How do you grip a surface that is greasy in one place and strongly charged in the next? That is the problem here: an exposed tryptophan and a small hydrophobic patch lie beside a cluster of aspartates, with basic side chains close by. The target is a thioredoxin domain-containing protein, from a family known for redox chemistry at paired cysteines. The binder is an antibody Fv, its heavy chain marked H: and its light chain L:. All structures and all effects on binding described here come from a structure prediction model, not from laboratory measurement.

Target sequence: MIYLFGADWCANCKLVKPMLANVDYKYIDVDSDEGIALTAKYAIRGLPTMINVETTDRFTGVPKNVAELKQKMGI
Starting binder: VH: QVQLVQSGAEVKKPGASVKVSCKASGYNTDYAAFSWVRQAPGQGIEWMGWILLSKGKTNYAQKVQGRVTMTTDRSTSTAYMDLRSLRSDDTAVYYCARSYLFEVGGKYYLTGFDVWGQGTTVTVSS VL: DVVMTQSPLSLPVTLGQPASISCRSSQSRLYSDGSISVNWFQQRPGQSPRRLIYKESYRSSGVPDRFSGSGSGTDFTLKISRVEAEDVGFYYCMQSLRYPPTFGGGTKVEIK

Folding the sequences together gives this model.
């Protein structure tokens, strides 16, 4: 399971969503009450941030392509 | 339970300084940001600045730039706001509020304001 | 700075009746994709502010469903579907996406 931390006001977050089209992920809105709690739990400082919650692999920013995304996230 | 507990009321003379504390508890504060705001009697709410607990990084509102210093004590999860050269129009209730800072493309974005301290009344009078 | 203008400044209401508070921003587009982050706060007499609504329309945890928010562009509304005695106080809108964060001037809700 991949968590994608983002916000509606985060333009770079929109660039990552299509790269996850064929990946099972949960979008975490950092403006929501759930998102605030998870941001603290996973120490999120930059957006977008993806975390594989099973392997702890993480990436902040926009990957170059889907291949890099999969490599960085261990998928 | 998540709490922000502020120091007690202060009475000061013009030209003095005041230092208000805000202690966080009940959540992970490692990357906590705190905003300071104030509310003069019978008036609206004015943002004064933020501080990032882990790094001590600050950003001050232009109106108080040069008179305010915000600091942190990470070991006690406490943020401080020191306002110098007090004037009578600094009389207000001062609040800290939980905030979050996110970096996107090298810029900081401020969110949160979801938990507020109880307020600290500062009275500046002759 | 983005100016947030609230109306009315004073809103006397009858218990059990609806109340509506308007907030208008001085800028029509607050961020590059048209997203707007307008929050609403309640300040009961003698208390600190409490966030009611974030992102225009989402209720914060523990906020009764009689509170709702809406809006887009520069025009935003907080509604109380059925005013209760505990709803007396001041209400503020706020934006924080355009630096610095700015608050509306407030609306006093009181029972007539």
């Amino acid at each position: 399971m991949i968590y994608l931390f983002g916000a509606d006001w985060c333009a770079n977050c929109k660039l990552v969503k299509p790269m996850l089209a064929n990946v099972d992920y949960k979008y975490i809105d950092v403006d929501s009450d759930e998102g605030i709690a998870l941001t603290a739990k996973y120490a999120i400082r930059g957006l977008p941030t993806m975390i594989n919650v099973e392997t702890t692999d993480r990436f902040t920013g926009v990957p170059k392509n889907v291949a890099e995304l999969k490599q960085k996230m261990g998928i | 339970q998540v709490q922000l507990v502020q120091s007690g009321a202060e009475v000061k003379k013009p030209g003095a300084s005041v230092k208000v504390s805000c202690k966080a508890s009940g959540y992970n504060t490692d990357y906590a940001a705190f905003s300071w705001v104030r509310q003069a009697p019978g008036q609206g709410i004015e943002w004064m600045g933020w501080i990032l607990l882990s790094k001590g990084k600050t950003n001050y509102a232009q109106k108080v730039q040069g008179r305010v210093t915000m600091t942190t004590d990470r070991s006690t999860s406490t943020a401080y706001m020191d306002l110098r050269s007090l004037r009578s129009d600094d009389t207000a209730v001062y609040y800290c509020a939980r905030s979050y800072l996110f970096e996107v493309g090298g810029k900081y974005y401020l969110t949160g304001f979801d938990v507020w301290g109880q307020g600290t009344t500062v009275t500046v009078s002759s | 700075d983005v100016v947030m203008t609230q109306s009315p400044l004073s809103l006397p209401v009858t218990l059990g009746q609806p109340a509506s508070i308007s907030c208008r921003s001085s800028q029509s587009r607050l961020y590059s994709d048209g997203s707007i982050s307008v929050n609403w706060f309640q300040q009961r007499p003698g208390q600190s502010p409490r966030r009611l609504i974030y992102k225009e329309s989402y209720r914060s945890s523990g906020v009764p469903d009689r509170f709702s928010g809406s809006g887009s562009g520069t025009d935003f509304t907080l509604k109380i579907s059925r005013v209760e005695a505990e709803d007396v106080g001041f209400y503020y809108c706020m934006q924080s996406l355009r630096y610095p964060p700015t608050f509306g001037g407030g609306t006093k809700v009181e029972i007539k």

Residues are numbered sequentially along each chain. In the starting model, H:Phe102 in CDR-H3 packs against target Trp9, Val30, Thr39 and Leu47, while H:Tyr109 and L:Leu97 also cover Trp9. L:Lys55 forms salt bridges with target Asp8 and Asp29, and L:Arg51 forms one with target Asp33.

What happens when CDR-L2 carries L:p.Lys55Glu and L:p.Ser61Asn? Result: the modelled interaction gets much weaker, and the starting design stays the best design so far. L:Lys55 had bridged target Asp8 and Asp29, and the backbone of L:Ser61 had bonded to target Asp33. The variant has no reliable predicted placement. Glutamate probably repels the aspartates.

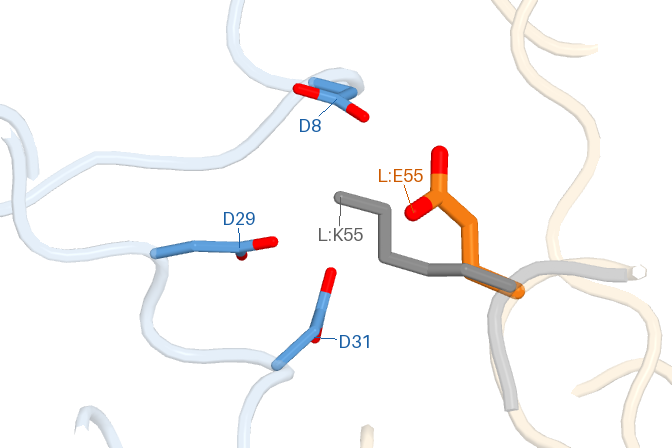
L:p.Lys55Glu laid onto the earlier design's pose near target Asp8, Asp29 and Asp31, with the old side chain gray, the new one orange and the target blue. These views use one predicted model apiece and draw its polar contacts as dashes; the discussion ignores those that don't recur across predictions.

What if H:p.Phe102Ala in CDR-H3 joins L:p.Ser61Phe in CDR-L2? Result: the variant is predicted to bind far more weakly, so it is set aside. H:Phe102 had filled the space around target Trp9, Val30, Thr39 and Leu47. The new pose is too uncertain to read, but alanine is probably too small to cover that patch.

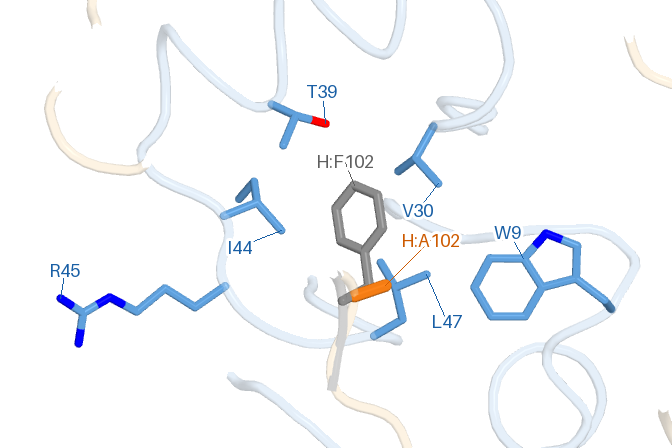
H:p.Phe102Ala beside target Trp9, Val30, Thr39, Ile44, Arg45 and Leu47.

How does CDR-H3 respond to H:p.Tyr100Phe with H:p.Leu101Gly? Result: the modelled interface deteriorates, and the best design so far is unchanged. H:Phe100 keeps its predecessor's contact with target Ile36 and adds Thr39 and Ala40, while residue 101 stays at the edge of target Arg45. H:Thr111 leaves target Trp9 and hydrogen-bonds to Asp31. These contacts do not explain the loss.

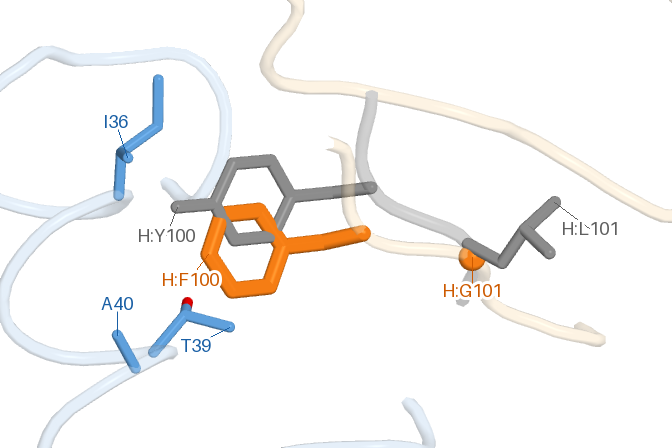
H:p.Tyr100Phe and H:p.Leu101Gly, with target Ile36, Thr39 and Ala40.

Three residues near one target side chain change next: H:p.Tyr109Arg in CDR-H3, L:p.Tyr31Gly in CDR-L1 and L:p.Leu97Thr in CDR-L3. What follows? Result: the mutations are predicted to destabilize the complex severely, and none is kept. H:Tyr109 and L:Leu97 had packed on target Trp9, with L:Tyr31 nearby. No trustworthy pose replaces that arrangement, perhaps because the trio offers Trp9 far less aromatic and greasy surface.

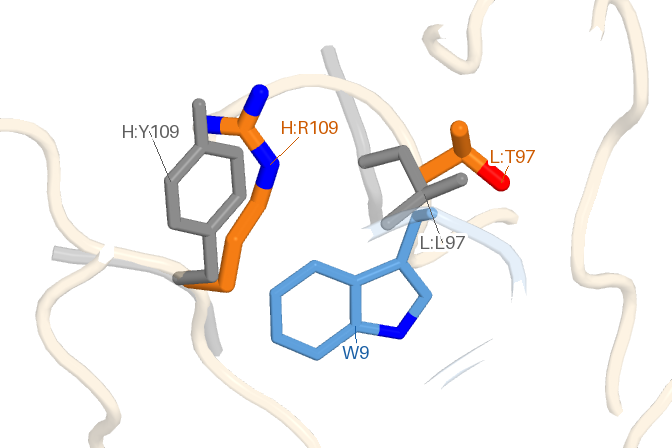
H:p.Tyr109Arg and L:p.Leu97Thr around target Trp9.

Can H:p.Tyr31His in CDR-H1 work alongside L:p.Ser35Asn in CDR-L1 and L:p.Leu97Phe in CDR-L3? Result: the variant is less likely to bind, by the model, and the best design so far stands. H:His31 keeps the contact with target Ala43 and gains packing and a hydrogen bond at Arg45. L:Phe97 still packs on target Trp9, and L:Asn35 stays close to it. The contacts give no clear reason for the decline.

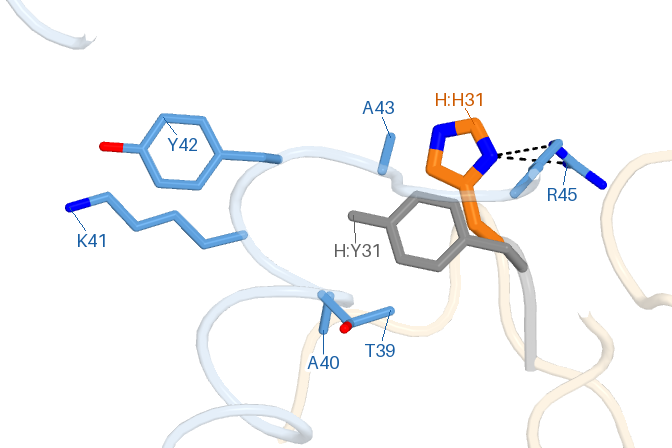
H:p.Tyr31His near target Thr39, Ala40, Lys41, Tyr42, Ala43 and Arg45.

What do H:p.Phe102Leu in CDR-H3 and L:p.Asp33Gly in CDR-L1 do together? Result: the modelled interface deteriorates, and neither mutation is carried forward. H:Leu102 still packs on target Trp9, Val30 and Leu47, exchanging Thr39 for Ile44 and Arg45. L:Asp33 had sat near target Trp9 and Lys14; glycine makes no lasting contact. Losing a negative charge near Lys14 may contribute.

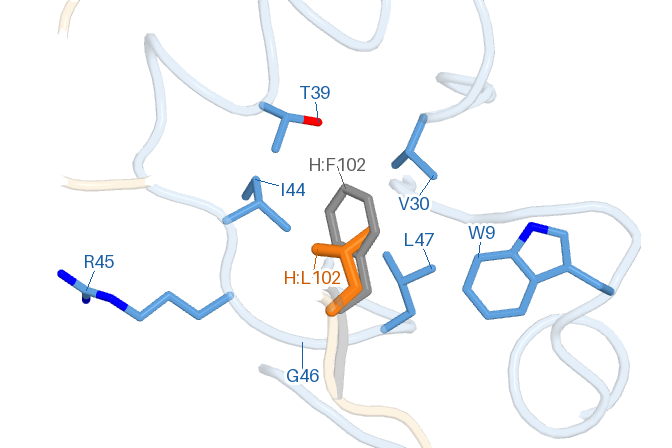
H:p.Phe102Leu among target Trp9, Val30, Thr39, Ile44, Arg45, Gly46 and Leu47.

And H:p.Phe102Leu with H:p.Glu103Asp, both in CDR-H3? Result: the modelled interaction gets stronger, and this variant becomes the best design so far. H:Leu102 now packs on target Val30, Ile44, Arg45 and Leu47, without the Trp9 and Thr39 contacts of phenylalanine. H:Asp103 keeps the backbone-to-backbone hydrogen bonds with Arg45 and Leu47. Elsewhere, H:Asn28 bonds to the backbone of target Ala40 and H:Tyr109 to Asp31. Leucine's flexible, greasy side chain may suit the patch, but the two mutations' effects cannot be separated.

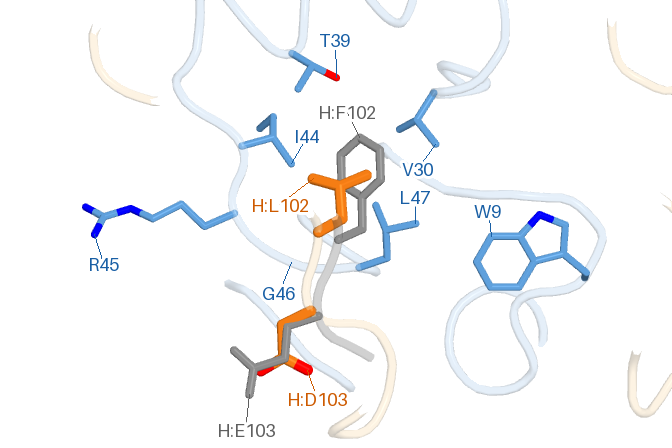
H:p.Phe102Leu and H:p.Glu103Asp near target Val30, Ile44, Arg45 and Leu47.

Would H:p.Gly112Val in CDR-H3 and L:p.Tyr54Arg in the light-chain framework help? Result: the complex is predicted to be strongly destabilized, and the previous best is retained. H:Val112 packs on target Ile36. L:Arg54 keeps tyrosine's contacts with Asp31 and Ser32 and gains a salt bridge to Asp29. Yet H:Tyr100 leaves Ile36, and the hydrogen bonds of H:Asn28 and H:Tyr109 vanish. Valine's bulk may crowd its neighbors.

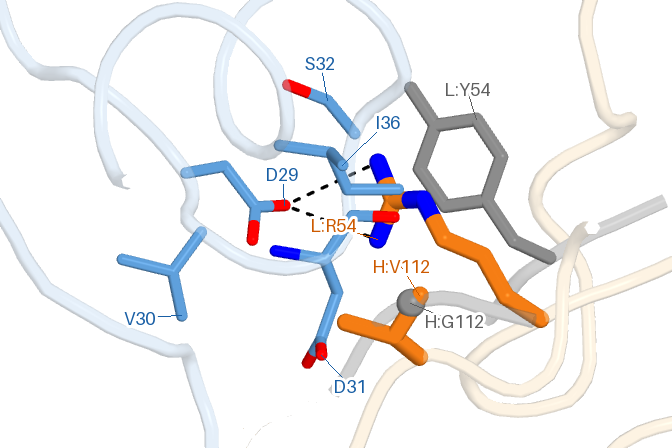
L:p.Tyr54Arg and H:p.Gly112Val near target Asp29, Val30, Asp31, Ser32 and Ile36.

What changes with H:p.Arg98His and H:p.Asp103Asn in CDR-H3? Result: the variant is predicted to bind much more weakly, and both mutations are dropped. Residue 98 remains at the fringe of target Ile36, and H:Asn103 retains both backbone hydrogen bonds. However, H:Asn28 loses its bond to Ala40, and H:Tyr109 loses its contacts with Asp31. Removing aspartate's negative charge beside Arg45 may matter.

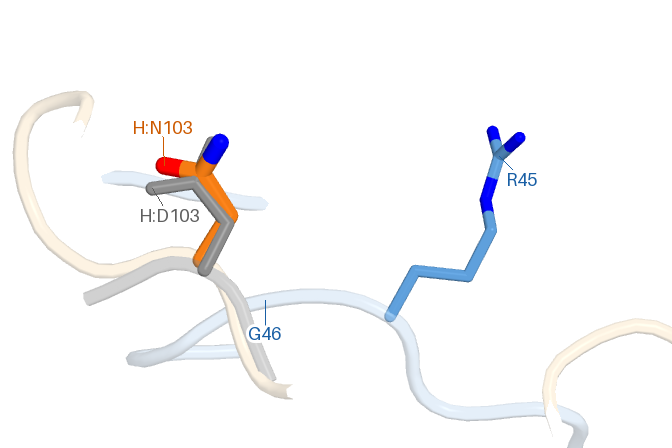
H:p.Asp103Asn beside target Arg45 and Gly46.

How does the model judge H:p.Tyr109Gln in CDR-H3 with L:p.Tyr54His in the light-chain framework? Result: the modelled interface deteriorates sharply, leaving the best design so far in place. H:Tyr109 had packed on target Trp9 and Asp31 and hydrogen-bonded to Asp31; L:Tyr54 had packed on Asp31 and Ser32. The replacement pose is unreliable. Glutamine can still hydrogen-bond but lacks an aromatic ring for Trp9, a likely handicap.

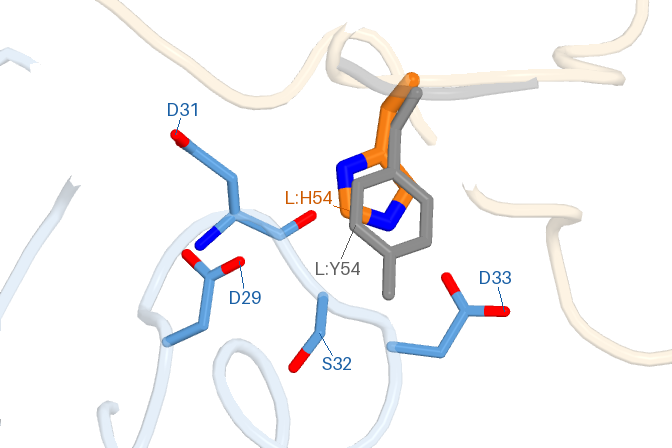
L:p.Tyr54His near target Asp29, Asp31, Ser32 and Asp33.

Does CDR-L2 accept L:p.Ser60Asn and L:p.Ser61Tyr? Result: the modelled interaction is essentially unchanged, so the best design so far remains without them. L:Asn60 now packs on target Asp33, where serine only came close, and L:Tyr61 preserves the backbone hydrogen bond to that aspartate. Because the backbone makes this bond, the side chain may have some freedom.

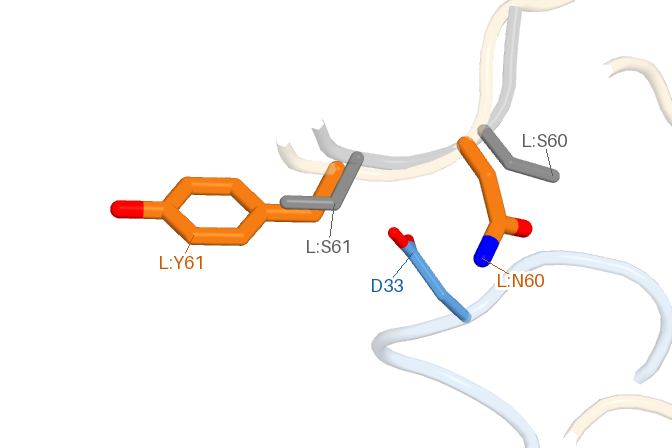
L:p.Ser61Tyr and L:p.Ser60Asn beside target Asp33.

What if larger side chains enter through H:p.Gly105Tyr in CDR-H3, L:p.Ser37Leu in CDR-L1 and L:p.Ser61Leu in CDR-L2? Result: the variant is far less likely to bind, by the model, and is not kept. H:Gly105 had lain close to target Leu47, L:Ser37 near Asp31, and the backbone of L:Ser61 had bonded to Asp33. No dependable pose shows what replaces them; tyrosine may simply be too large at position 105.

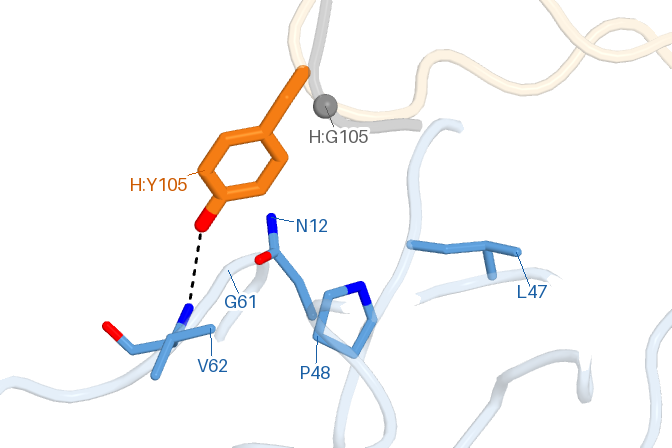
H:p.Gly105Tyr near target Asn12, Leu47, Pro48, Gly61 and Val62.

What do H:p.Asn28Gly in CDR-H1 and H:p.Gly112Ala in CDR-H3 do? Result: the pair is predicted to stabilize the complex, and it is carried into a new best design so far. H:Gly28 gives up asparagine's hydrogen bond to the backbone of target Ala40, while H:Ala112 packs on Ile36. H:Tyr27 also reaches Lys41, though H:Asp114 leaves Ile36. Alanine perhaps adds a greasy contact without much bulk, but its share of the gain is not isolated.

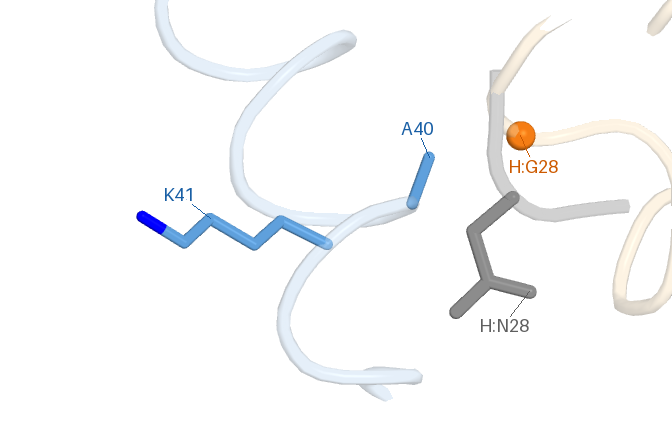
H:p.Asn28Gly near target Ala40 and Lys41.

Next come H:p.Thr111Asn in CDR-H3 and L:p.Asp33Ser in CDR-L1: what is their combined effect? Result: the modelled interaction gets much weaker, and both are discarded. H:Asn111 keeps a hydrogen bond to target Asp31 but loses threonine's bond to the backbone of Val30. L:Ser33 lacks the salt bridge to Lys14 and the packing on Trp9 that aspartate had. An uncharged serine probably serves Lys14 less well.

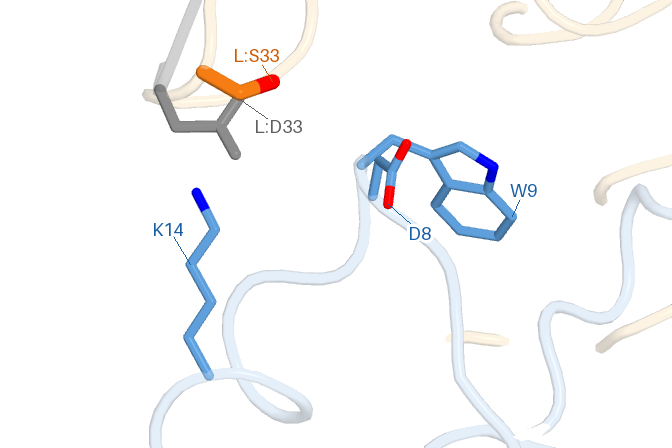
L:p.Asp33Ser near target Asp8, Trp9 and Lys14.

Can H:p.Leu102Ile in CDR-H3 and L:p.Lys55His in CDR-L2 stand in for the originals? Result: the variant is predicted to bind more weakly, and the best design so far persists. H:Ile102 holds target Val30 and Leu47 and touches Gly46, but loses Ile44 and Arg45. L:His55 hydrogen-bonds to Trp9 and Asp29, yet the lysine salt bridges to Asp8 and Asp29 disappear. Histidine, often neutral, is probably a poorer match for the acids.

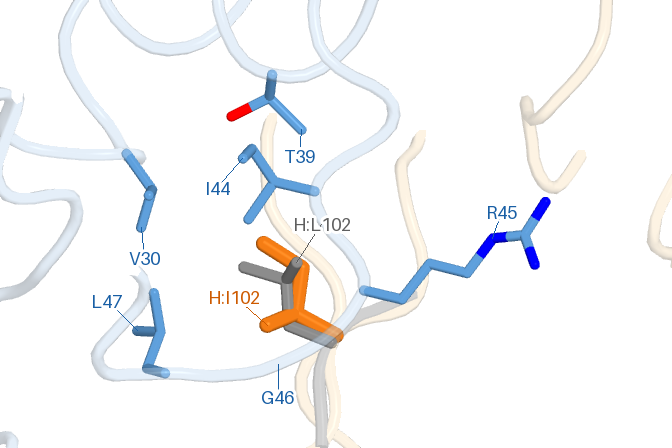
H:p.Leu102Ile near target Val30, Thr39, Ile44, Arg45, Gly46 and Leu47.

How do H:p.Tyr27Gln in CDR-H1, H:p.Val104Ile in CDR-H3 and L:p.Ser35Phe in CDR-L1 fare? Result: the modelled interface deteriorates greatly, and none of the three is kept. H:Gln27 loses tyrosine's packing on target Lys41. H:Ile104 stays on Trp9 and Leu47 but leaves Cys10, and L:Phe35 finds no stable partner. The two bulkier side chains add no contacts, perhaps because space is tight.

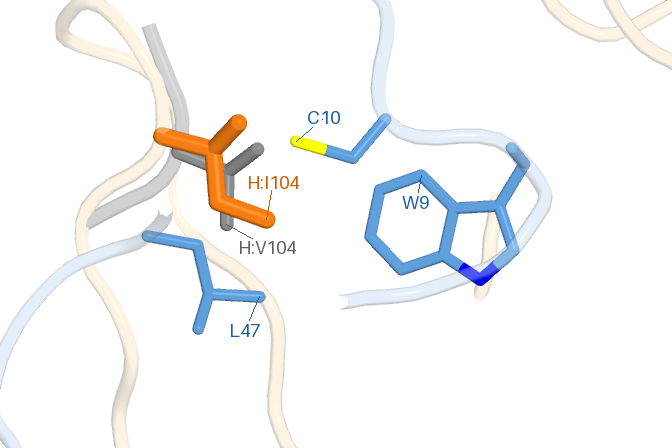
H:p.Val104Ile beside target Trp9, Cys10 and Leu47.

What about H:p.Leu102Gln with H:p.Asp103Trp in CDR-H3? Result: the complex is predicted to be strongly destabilized, so the best design so far is untouched. H:Gln102 hydrogen-bonds to the backbone of target Ile44 and Gly46 but loses leucine's contact with Val30. H:Trp103 keeps the backbone bonds to Arg45 and Leu47, while H:Tyr109 leaves Asp31. Polar glutamine probably fits the greasy patch poorly.

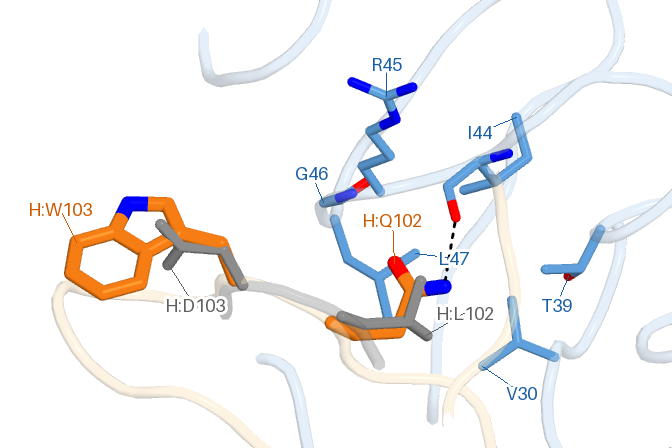
H:p.Leu102Gln and H:p.Asp103Trp near target Val30, Thr39, Ile44, Arg45, Gly46 and Leu47.

What do H:p.Ser54Tyr in CDR-H2 and H:p.Tyr100Phe and H:p.Thr111Val in CDR-H3 bring? Result: the modelled interface improves, and the variant becomes the best design so far. H:Tyr54 approaches target Arg45, which serine did not reach, and H:Phe100 retains tyrosine's packing on Ile36, Thr39 and Ala40. H:Val111 exchanges threonine's hydrogen bonds at Val30 and Asp31 for packing on Trp9, a plausible gain for a nonpolar side chain. H:Tyr109 loses its Asp31 contacts. No single mutation can claim the improvement.

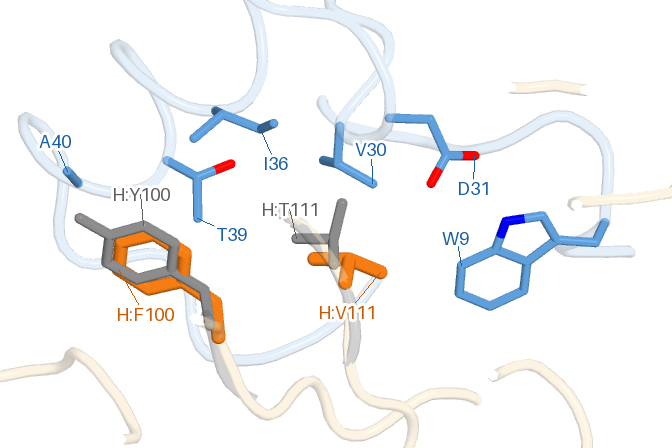
H:p.Tyr100Phe and H:p.Thr111Val near target Trp9, Val30, Asp31, Ile36, Thr39 and Ala40.

This last variant is the best overall, and it is predicted to bind far more tightly than the starting design. It carries H:p.Asn28Gly, H:p.Ser54Tyr, H:p.Tyr100Phe, H:p.Phe102Leu, H:p.Glu103Asp, H:p.Thr111Val and H:p.Gly112Ala; the light chain is unchanged.

Final binder: VH: QVQLVQSGAEVKKPGASVKVSCKASGYGTDYAAFSWVRQAPGQGIEWMGWILLYKGKTNYAQKVQGRVTMTTDRSTSTAYMDLRSLRSDDTAVYYCARSFLLDVGGKYYLVAFDVWGQGTTVTVSS VL: DVVMTQSPLSLPVTLGQPASISCRSSQSRLYSDGSISVNWFQQRPGQSPRRLIYKESYRSSGVPDRFSGSGSGTDFTLKISRVEAEDVGFYYCMQSLRYPPTFGGGTKVEIK

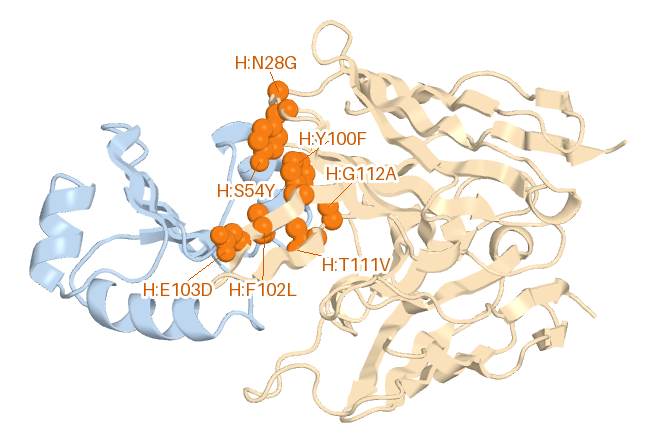
The whole final complex, with the target pale blue, the binder pale orange and the side chains that differ from the start shown as orange spheres.

What, then, does this target want from a binder? The predictions favor a greasy CDR-H3 center flanked by well-placed charges. Position H:102 appears to want leucine for target Val30, Ile44 and Leu47; the variants with alanine, isoleucine or glutamine there all do worse, though each carries other mutations. Target Trp9 favors nonpolar and aromatic company: tyrosine at H:109, leucine at L:97 and, more tentatively, valine at H:111. Beside Ile36, alanine at H:112 looks preferable to bulkier valine, while phenylalanine at H:100 appears in both a weaker and a stronger variant, so its own effect stays open.

Charge needs equal care. The predictions favor lysine at L:55 facing Asp8 and Asp29, aspartate at L:33 facing Lys14, and aspartate at H:103 near Arg45. They advise against acidic side chains facing the aspartates, polar ones in the greasy patch, and large ones at H:105. Position L:61 may be more forgiving, since its backbone makes the contact, but the evidence is mixed. Finally, a new hydrogen bond or salt bridge is no guarantee: several variants gain one and are still predicted to bind more weakly.